The target was the STAS/SEC14 domain-containing protein from Motiliproteus.

Target sequence: MAITYTVKPLNQLIVVKYLGKNSDKGVISFFSELIDDPELDLHCDLLIDVTDAVVDAPESVERYTGLRRHWNSKWPQSSRIAVIAPLDLTYGMARMHIAYTGRSEEQYQVFRSAQEALAWLDQPASVLED

Starting nanobody, numbered sequentially along the chain: QVQLVESGGGSVQAGGSLRLSCAASGYIFRFRVMGWFRQAPGKEREGVAALRIRRQETYYADSVKGRFTVSLDNAKNTVYLQMNSLKPEDTALYYCAAALTAKDDTLPPENYDYWGQGTQVTVSA

A model of the two together, with the target as the first chain:
């Protein structure tokens, strides 16, 4: 699995980072396990960084559609989800996938830079400096 | 339905200390800013202290800086105001407030969406 995450509990934030190639099955499995983890407090915003993701085939819409029902039942509606996608391909894919979450633009947005995403989440730039 | 319930008010002599609590119904995580306000008779409600939760940044009115401290206990969904070196001028009804959106200025009351009923603090000379 080339997807990692870090919990920042004082900032009420989970940071997810894609590294390299990730299959649709792998992505669906990662987020299903994250959402169902009983030790994890999901009362957090979510920052998803796809800067270093490698896209070697057309991503299916099914990648996020498989998670849609789960997210709507378990992930809090007051949570904000921000995606960092600097590259046109991943930016376009992320914006297409937002429609399948059933969440509004106040809940789910895509940014080309970490700075914009963190500002929207009201996070300090230092939150990513571990 | 959002409810904010303040407690810990009371009477104290000048130089004393009090700790106010504000318990939020549900998860405090849904708010971006928690603030403390006060209103003395015949005066407008004024911002005292605020916490931008995601940033973990605190803000204080000049009149209380160095004497008051705002803090948060996420597990208890409770924000606190520790008030030290109290003065008669601190006598007021103290309110807890919460905002769904963070704005640069945290002390104006118009930037807050939800309010508690208040708890009285009286400081005698």
């Amino acid at each position: 699995m080339a997807i990692t995450y870090t919990v920042k509990p004082l900032n009420q934030l989970i940071v997810v980072k894609y590294l390299g190639k990730n299959s649709d099955k792998g992505v669906i499995s990662f987020f299903s396990e994250l959402i169902d983890d009983p030790e994890l407090d999901l009362h957090c915003d979510l920052l998803i960084d796809v800067t270093d993701a490698v896209v070697d085939a057309p991503e299916s819409v099914e990648r996020y559609t498989g998670l849609r029902r789960h997210w709507n039942s378990k992930w809090p509606q007051s949570s904000r989800i921000a995606v960092i996608a600097p590259l046109d391909l991943t930016y376009g894919m992320a914006r297409m996938h937002i429609a399948y979450t059933g969440r509004s633009e106040e809940q789910y947005q895509v940014f080309r830079s970490a700075q914009e995403a963190l500002a929207w989440l009201d996070q300090p730039a230092s939150v990513l400096e571990d | 339905q959002v409810q904010l319930v303040e407690s810990g008010g009371g009477s104290v002599q000048a130089g004393g200390s009090l700790r106010l609590s504000c318990a939020a119904s549900g998860y405090i995580f849904r708010f971006r800013v928690m603030g403390w306000f006060r209103q003395a008779p015949g005066k407008e409600r004024e911002g005292v202290a605020a916490l931008r939760i995601r940033r973990q940044e605190t803000y204080y009115a000049d009149s209380v800086k160095g004497r008051f401290t705002v803090s948060l206990d996420n597990a208890k969904n409770t924000v606190y105001l520790q008030m030290n070196s109290l003065k008669p001028e601190d006598t007021a009804l103290y309110y807890c407030a919460a905002a769904l959106t963070a704005k640069d200025d945290t002390l104006p009351p118009e930037n807050y969406d939800y309010w508690g009923q208040g708890t009285q603090v009286t400081v005698s000379a």

All structures and binding outcomes described here were computed, and none was measured.

## Round 1

The starting design, the first incumbent, received F29H, R30Y and R52S. In CDR1, F29 had rested against the target's Q12, H43, C44, S78 and S79, and R30 had grazed S78. R52, in CDR2, had formed a salt bridge with target D122. Predicted binding was greatly reduced, and no reliable complex emerged. Serine cannot form that bridge, although the swaps could not be judged separately.

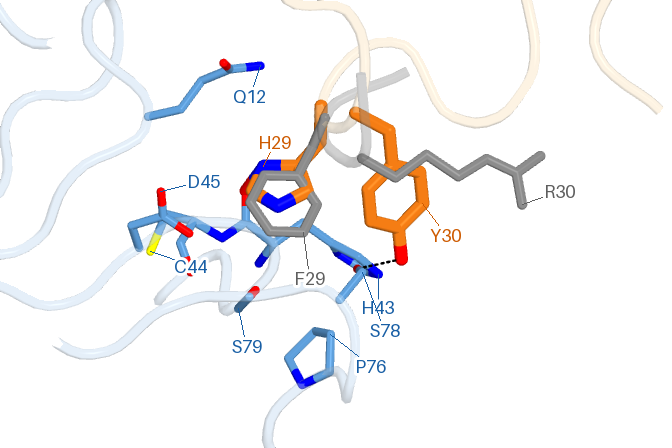
F29H and R30Y near target H43, C44 and S78, with old side chains gray, new ones orange and target residues blue. Each close-up shows one of several predicted models, with close polar atoms joined by dashes; the text counts only contacts that most of the models share.

## Round 2

F29T, R52Y and R54Y altered two of those positions and another in CDR2. R54 had hydrogen-bonded to target N11 through the backbone, hydrogen-bonded to Q12, lain against Q12 and D122, and paired with D45. The modelled interface deteriorated severely, leaving the nanobody's placement uncertain. Losing two positive charges opposite target aspartates was a plausible cause.

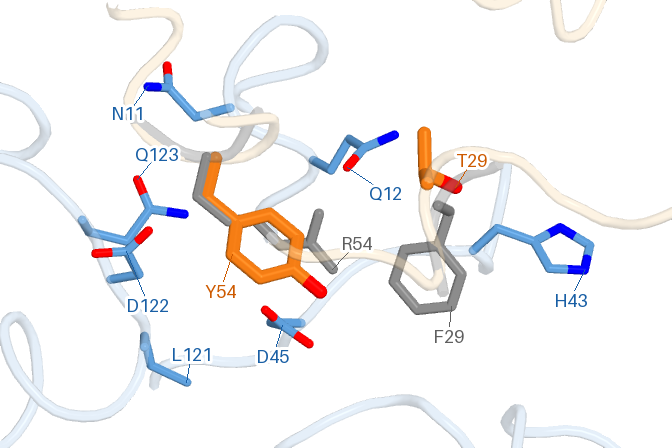
R54Y and F29T, overlaid on the incumbent's pose, near target Q12, H43 and D45.

## Round 3

Y27W and R30K changed CDR1 residues that touched target H43 and, faintly, S78, while R54I replaced the partner of target D45. The combination was predicted to be highly damaging and gave no dependable pose. Isoleucine offers neither charge nor side-chain hydrogen bonds, which may have contributed.

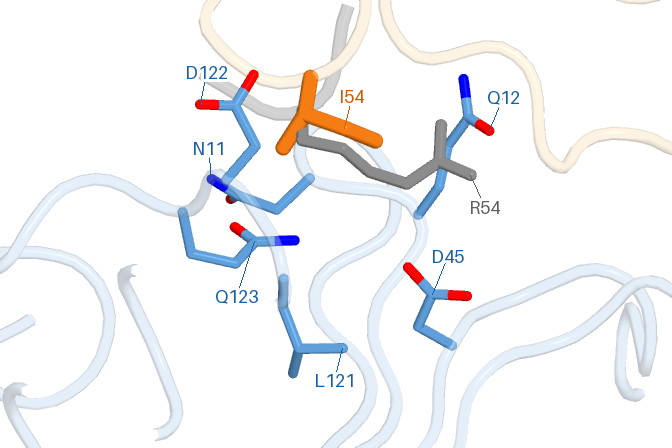
R54I among target N11, Q12, D45 and D122.

## Round 4

The single swap R54E reversed the charge of the residue contacting target N11, Q12, D45 and D122. It was expected to reduce affinity sharply, and the complex could not be modelled with confidence. Glutamate probably replaced an attraction to D45 with repulsion.

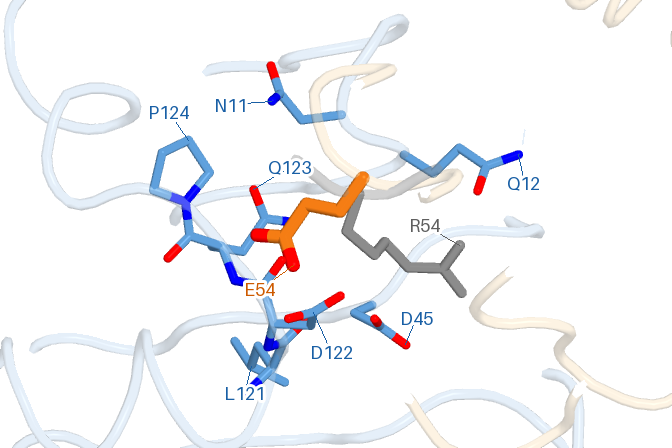
R54E, overlaid on the incumbent's pose, near target Q12, D45 and D122.

## Round 5

F29Y, R30N and R32S all fell in CDR1. F29 and R30 had adjoined target S78, while R32 had formed a salt bridge with target D45 and lain against the like-charged R80. Predicted binding was much reduced, with no settled binding mode. Any relief of repulsion from R80 apparently failed to offset the lost bridge or the other changes.

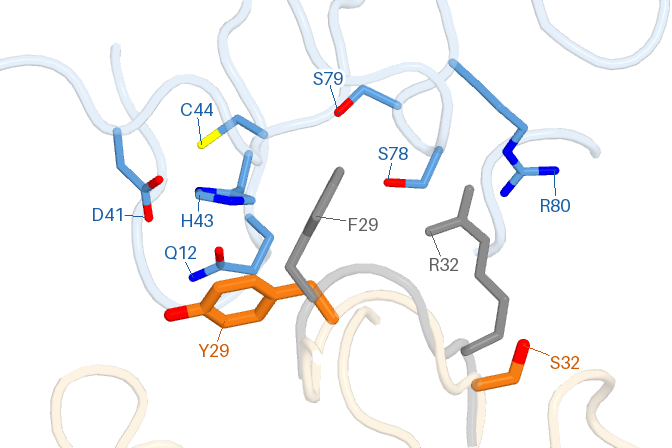
F29Y and R32S near target H43, S78 and R80.

## Round 6

F29H and R54K, at the residues facing target S78 and D45 respectively, were combined with L100D in CDR3, where leucine had made no steady contact. The modelled interface improved, and this variant became the incumbent.

H29 kept all of phenylalanine's neighbors and added hydrogen bonds to target S78 and S79. K54 preserved the bonds to N11, Q12 and D45, though with less packing, and D100 made a backbone hydrogen bond to target R80. The binder's Y27 also gained a hydrogen bond to H43, and R32 reached D122. Adding polar contacts while keeping the salt bridges probably helped, but no swap could be credited individually.

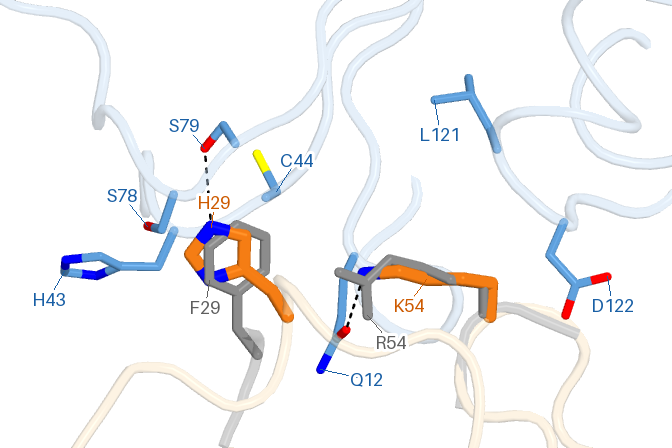
F29H and R54K near target Q12, S78, S79 and D122.

## Round 7

T101N changed a CDR3 threonine that had no consistent target contact. The swap was predicted to be advantageous and was carried forward. N101 hydrogen-bonded to target R80, likely because its amide reaches farther than threonine's hydroxyl and can accept a bond from arginine.

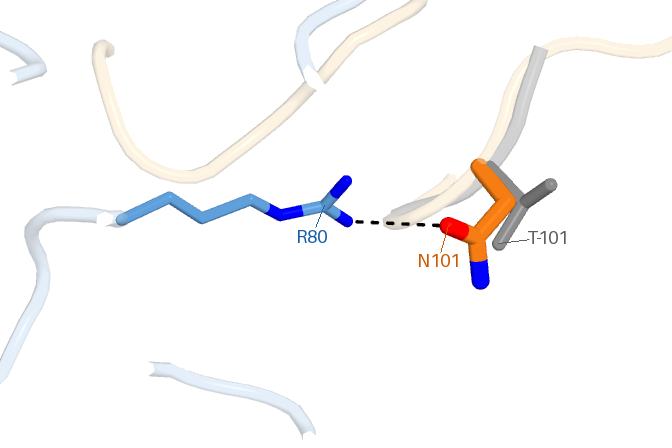
T101N beside target R80.

## Round 8

Y27P, I53M and N101K came next. Y27 had contacted target H43, I53 in CDR2 had brushed L10 and Q12, and N101 had bonded to R80. The modelled interface deteriorated markedly.

P27 still touched H43, but M53 made no lasting contact and K101 only skimmed R80. The binder's H29 lost C44 and S78, although Q56 gained a hydrogen bond to the backbone of target L10. Lysine cannot accept arginine's hydrogen bond and shares its charge, so it was a likely contributor.

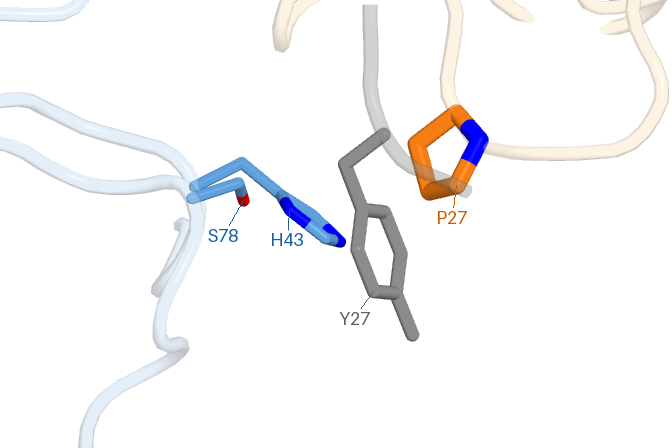
Y27P beside target H43 and S78.

## Round 9

R32I, R52S and K54Y replaced both binder residues paired with target D45 and the one paired with D122. Affinity was expected to fall steeply, and no trustworthy pose was found. Neutralizing all these salt bridges probably left little to anchor the nanobody.

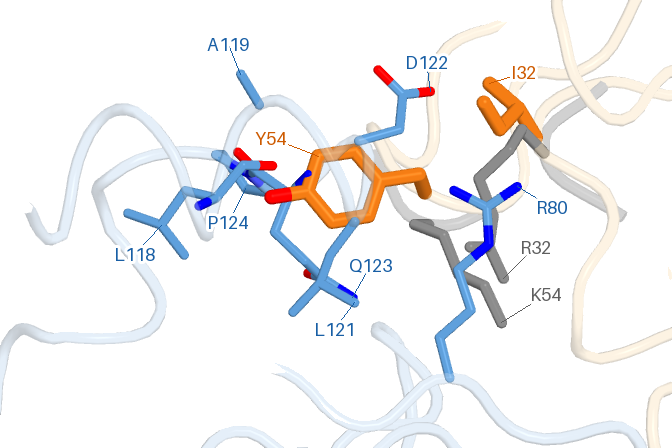
K54Y and R32I, overlaid on the incumbent's pose, near target R80 and D122.

## Round 10

H29Q and R32Y changed the partners of the target's serine pair and D45. They came with R55D in CDR2, where arginine had lain along target D122 and P124 and hydrogen-bonded to the backbone of Q123. These swaps were predicted to be very damaging, leaving the binding mode unresolved. A lost bridge and a new negative charge near D122 may both have mattered.

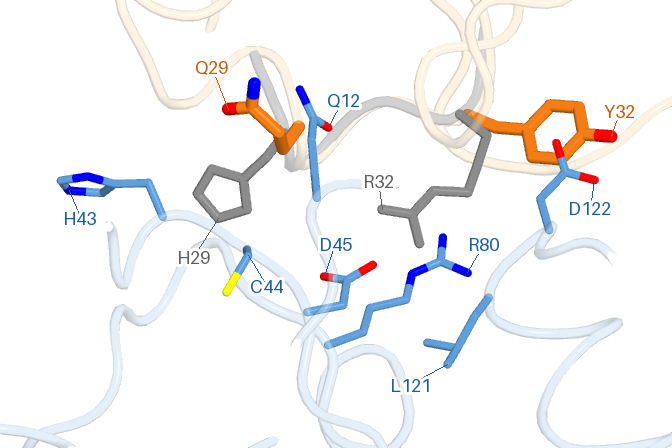
H29Q and R32Y, overlaid on the incumbent's pose, near target H43, D45 and R80.

## Round 11

R52M alone replaced the arginine whose only contact was its salt bridge with target D122. Predicted binding was drastically reduced, and no convincing complex formed. Methionine retains much of arginine's length and flexibility, so the charged tip appeared to be what this position needed.

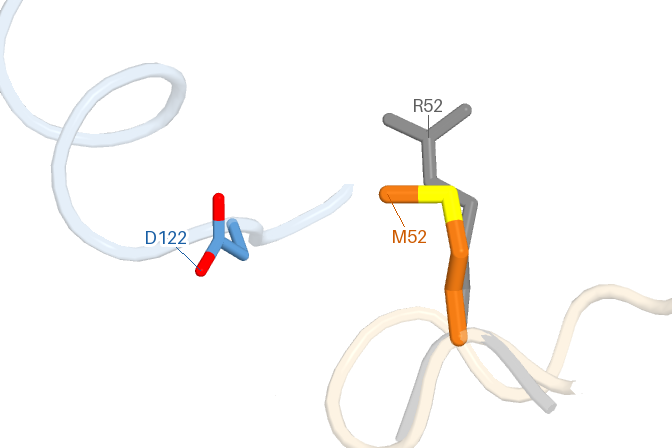
R52M beside target D122.

## Round 12

R52Y and R55G replaced the arginines along target D122 to P124, and D100A changed the residue with a backbone bond to R80. The modelled interface deteriorated greatly and had no reliable orientation. Given round 11, losing R52 could have been enough, which left the other swaps' effects unknown.

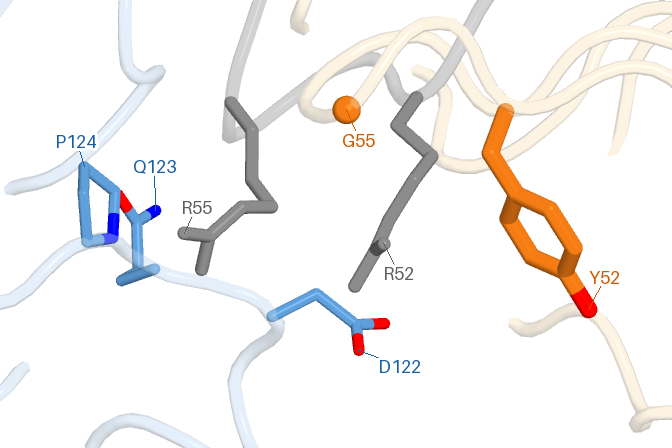
R55G and R52Y near target D122, Q123 and P124.

## Round 13

H29I, Q56I and N101D altered residues contacting the target's serine pair, L10 and R80, respectively. Together they were expected to reduce affinity substantially, and placement became uncertain. Isoleucine could not reproduce histidine's hydrogen bonds, but the starting phenylalanine had lacked them too, so shape or the accompanying swaps may have mattered.

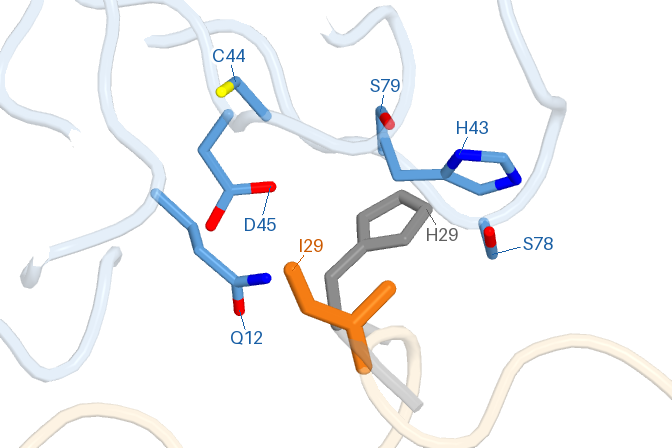
H29I among target H43, C44, S78 and S79.

## Round 14

R30K and R32K substituted lysine for arginines touching target S78 and D45, and N101R replaced the hydrogen-bond partner of R80. The set was predicted to be severely damaging, with no credible pose. R101 may have repelled R80, and the shorter K32 may have reached D45 poorly.

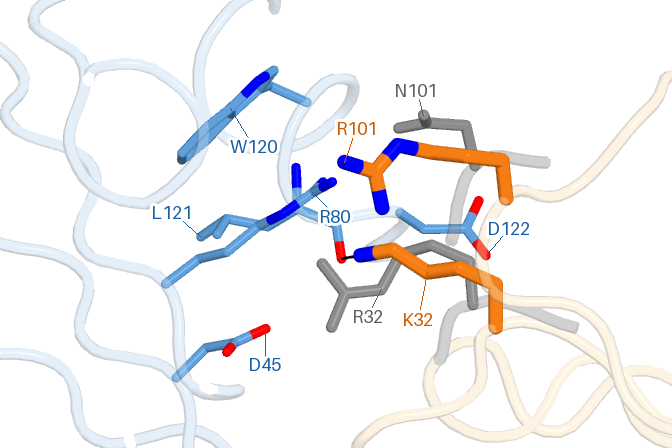
R32K and N101R near target D45, R80 and D122.

## Round 15

Three CDR2 swaps, R52S, K54F and Q56F, replaced the partners of target D122, D45 and L10. Predicted binding dropped heavily, and the nanobody could not be placed reliably. Added aromatic surface seemed to be no substitute for the salt bridges.

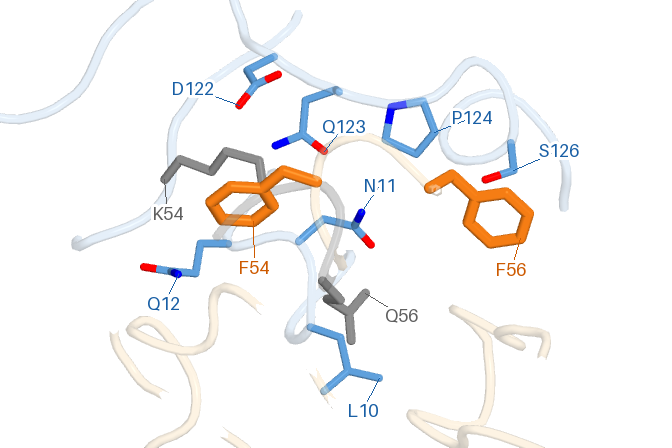
K54F and Q56F near target L10, Q12 and D122.

## Round 16

Y27P was paired with I53Q and T58S in CDR2. Y27 had touched target H43, I53 had lightly met L10 and Q12, and T58 had made no steady contact. Predicted binding was improved, making this the new incumbent.

P27 contacted both H43 and S78, Q53 hydrogen-bonded to Q12, and S58 remained unengaged. The binder's K54 regained packing against Q12, while H29 lost its Q12 contact and S79 hydrogen bond, and framework N74 lost its bond to Q12. Glutamine's amide may have suited Q12 better than isoleucine did, though no swap was isolated. The result suggested that proline alone had not caused the decline in round 8.

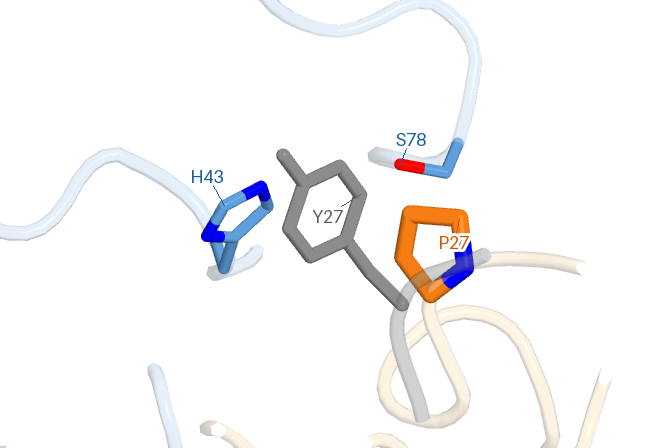
Y27P with target H43 and S78.

## Round 17

R30K, K54Y and N101D changed the residues contacting target S78, D45 and R80, respectively. The modelled interface deteriorated considerably.

K30 retained S78, and D101 formed a salt bridge with R80. Y54 kept the backbone bond to N11 and lay against Q12, D45 and Q123, but lost the D45 bridge and the Q12 hydrogen bond. The binder's N74 regained its bond to Q12, while P27 lost H43. The losses at position 54 probably outweighed the new bridge.

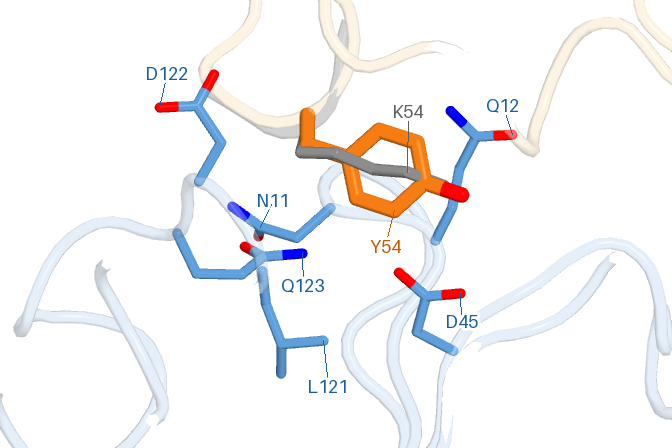
K54Y among target N11, Q12, D45 and Q123.

## Round 18

R52P, Q53S and K54Y replaced consecutive CDR2 residues bonded to target D122, Q12 and D45. They were expected to reduce affinity greatly, and no dependable complex resulted. Two salt bridges were no longer possible, and proline may also have distorted the loop.

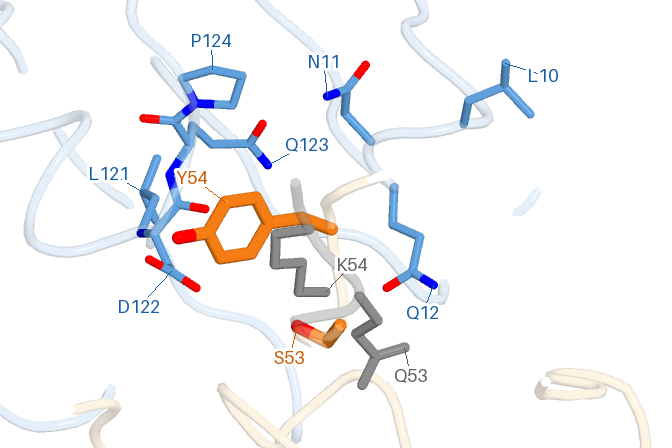
K54Y and Q53S, overlaid on the incumbent's pose, near target N11, Q12 and D122.

## The final design

The round 16 variant was the best overall, carrying Y27P, F29H, I53Q, R54K, T58S, L100D and T101N. Its interface was modelled with confidence, and its predicted binding was far better than that of the starting design.

Final sequence: QVQLVESGGGSVQAGGSLRLSCAASGPIHRFRVMGWFRQAPGKEREGVAALRQKRQESYYADSVKGRFTVSLDNAKNTVYLQMNSLKPEDTALYYCAAADNAKDDTLPPENYDYWGQGTQVTVSA

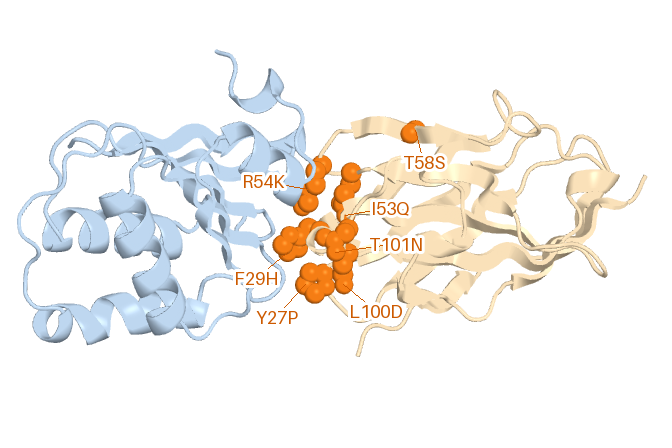
The final complex, with the target pale blue, the binder pale orange and side chains that differ from the start as orange spheres.

## What the predictions favored

The predictions favored positive binder side chains facing the target's aspartates: arginine at 52 for D122, and lysine or arginine at 54 for D45. Single swaps supported the importance of both positions. R32, also paired with D45, and R55, along D122 to P124, were present in every improved design but were never tested alone.

Around these charges, the favored designs added hydrogen bonds. Asparagine at 101, facing target R80, was the only individually demonstrated gain in predicted binding. Histidine at 29 against S78, glutamine at 53 against Q12, aspartate at 100 near R80 and proline at 27 against H43 were supported only in combination.

The predictions argued against removing the charge at 52 or placing acidic, aliphatic or aromatic residues at 54. Less directly, they disfavored a positive charge at 101 opposite R80, and trading any of the original salt bridges for hydrophobic contact.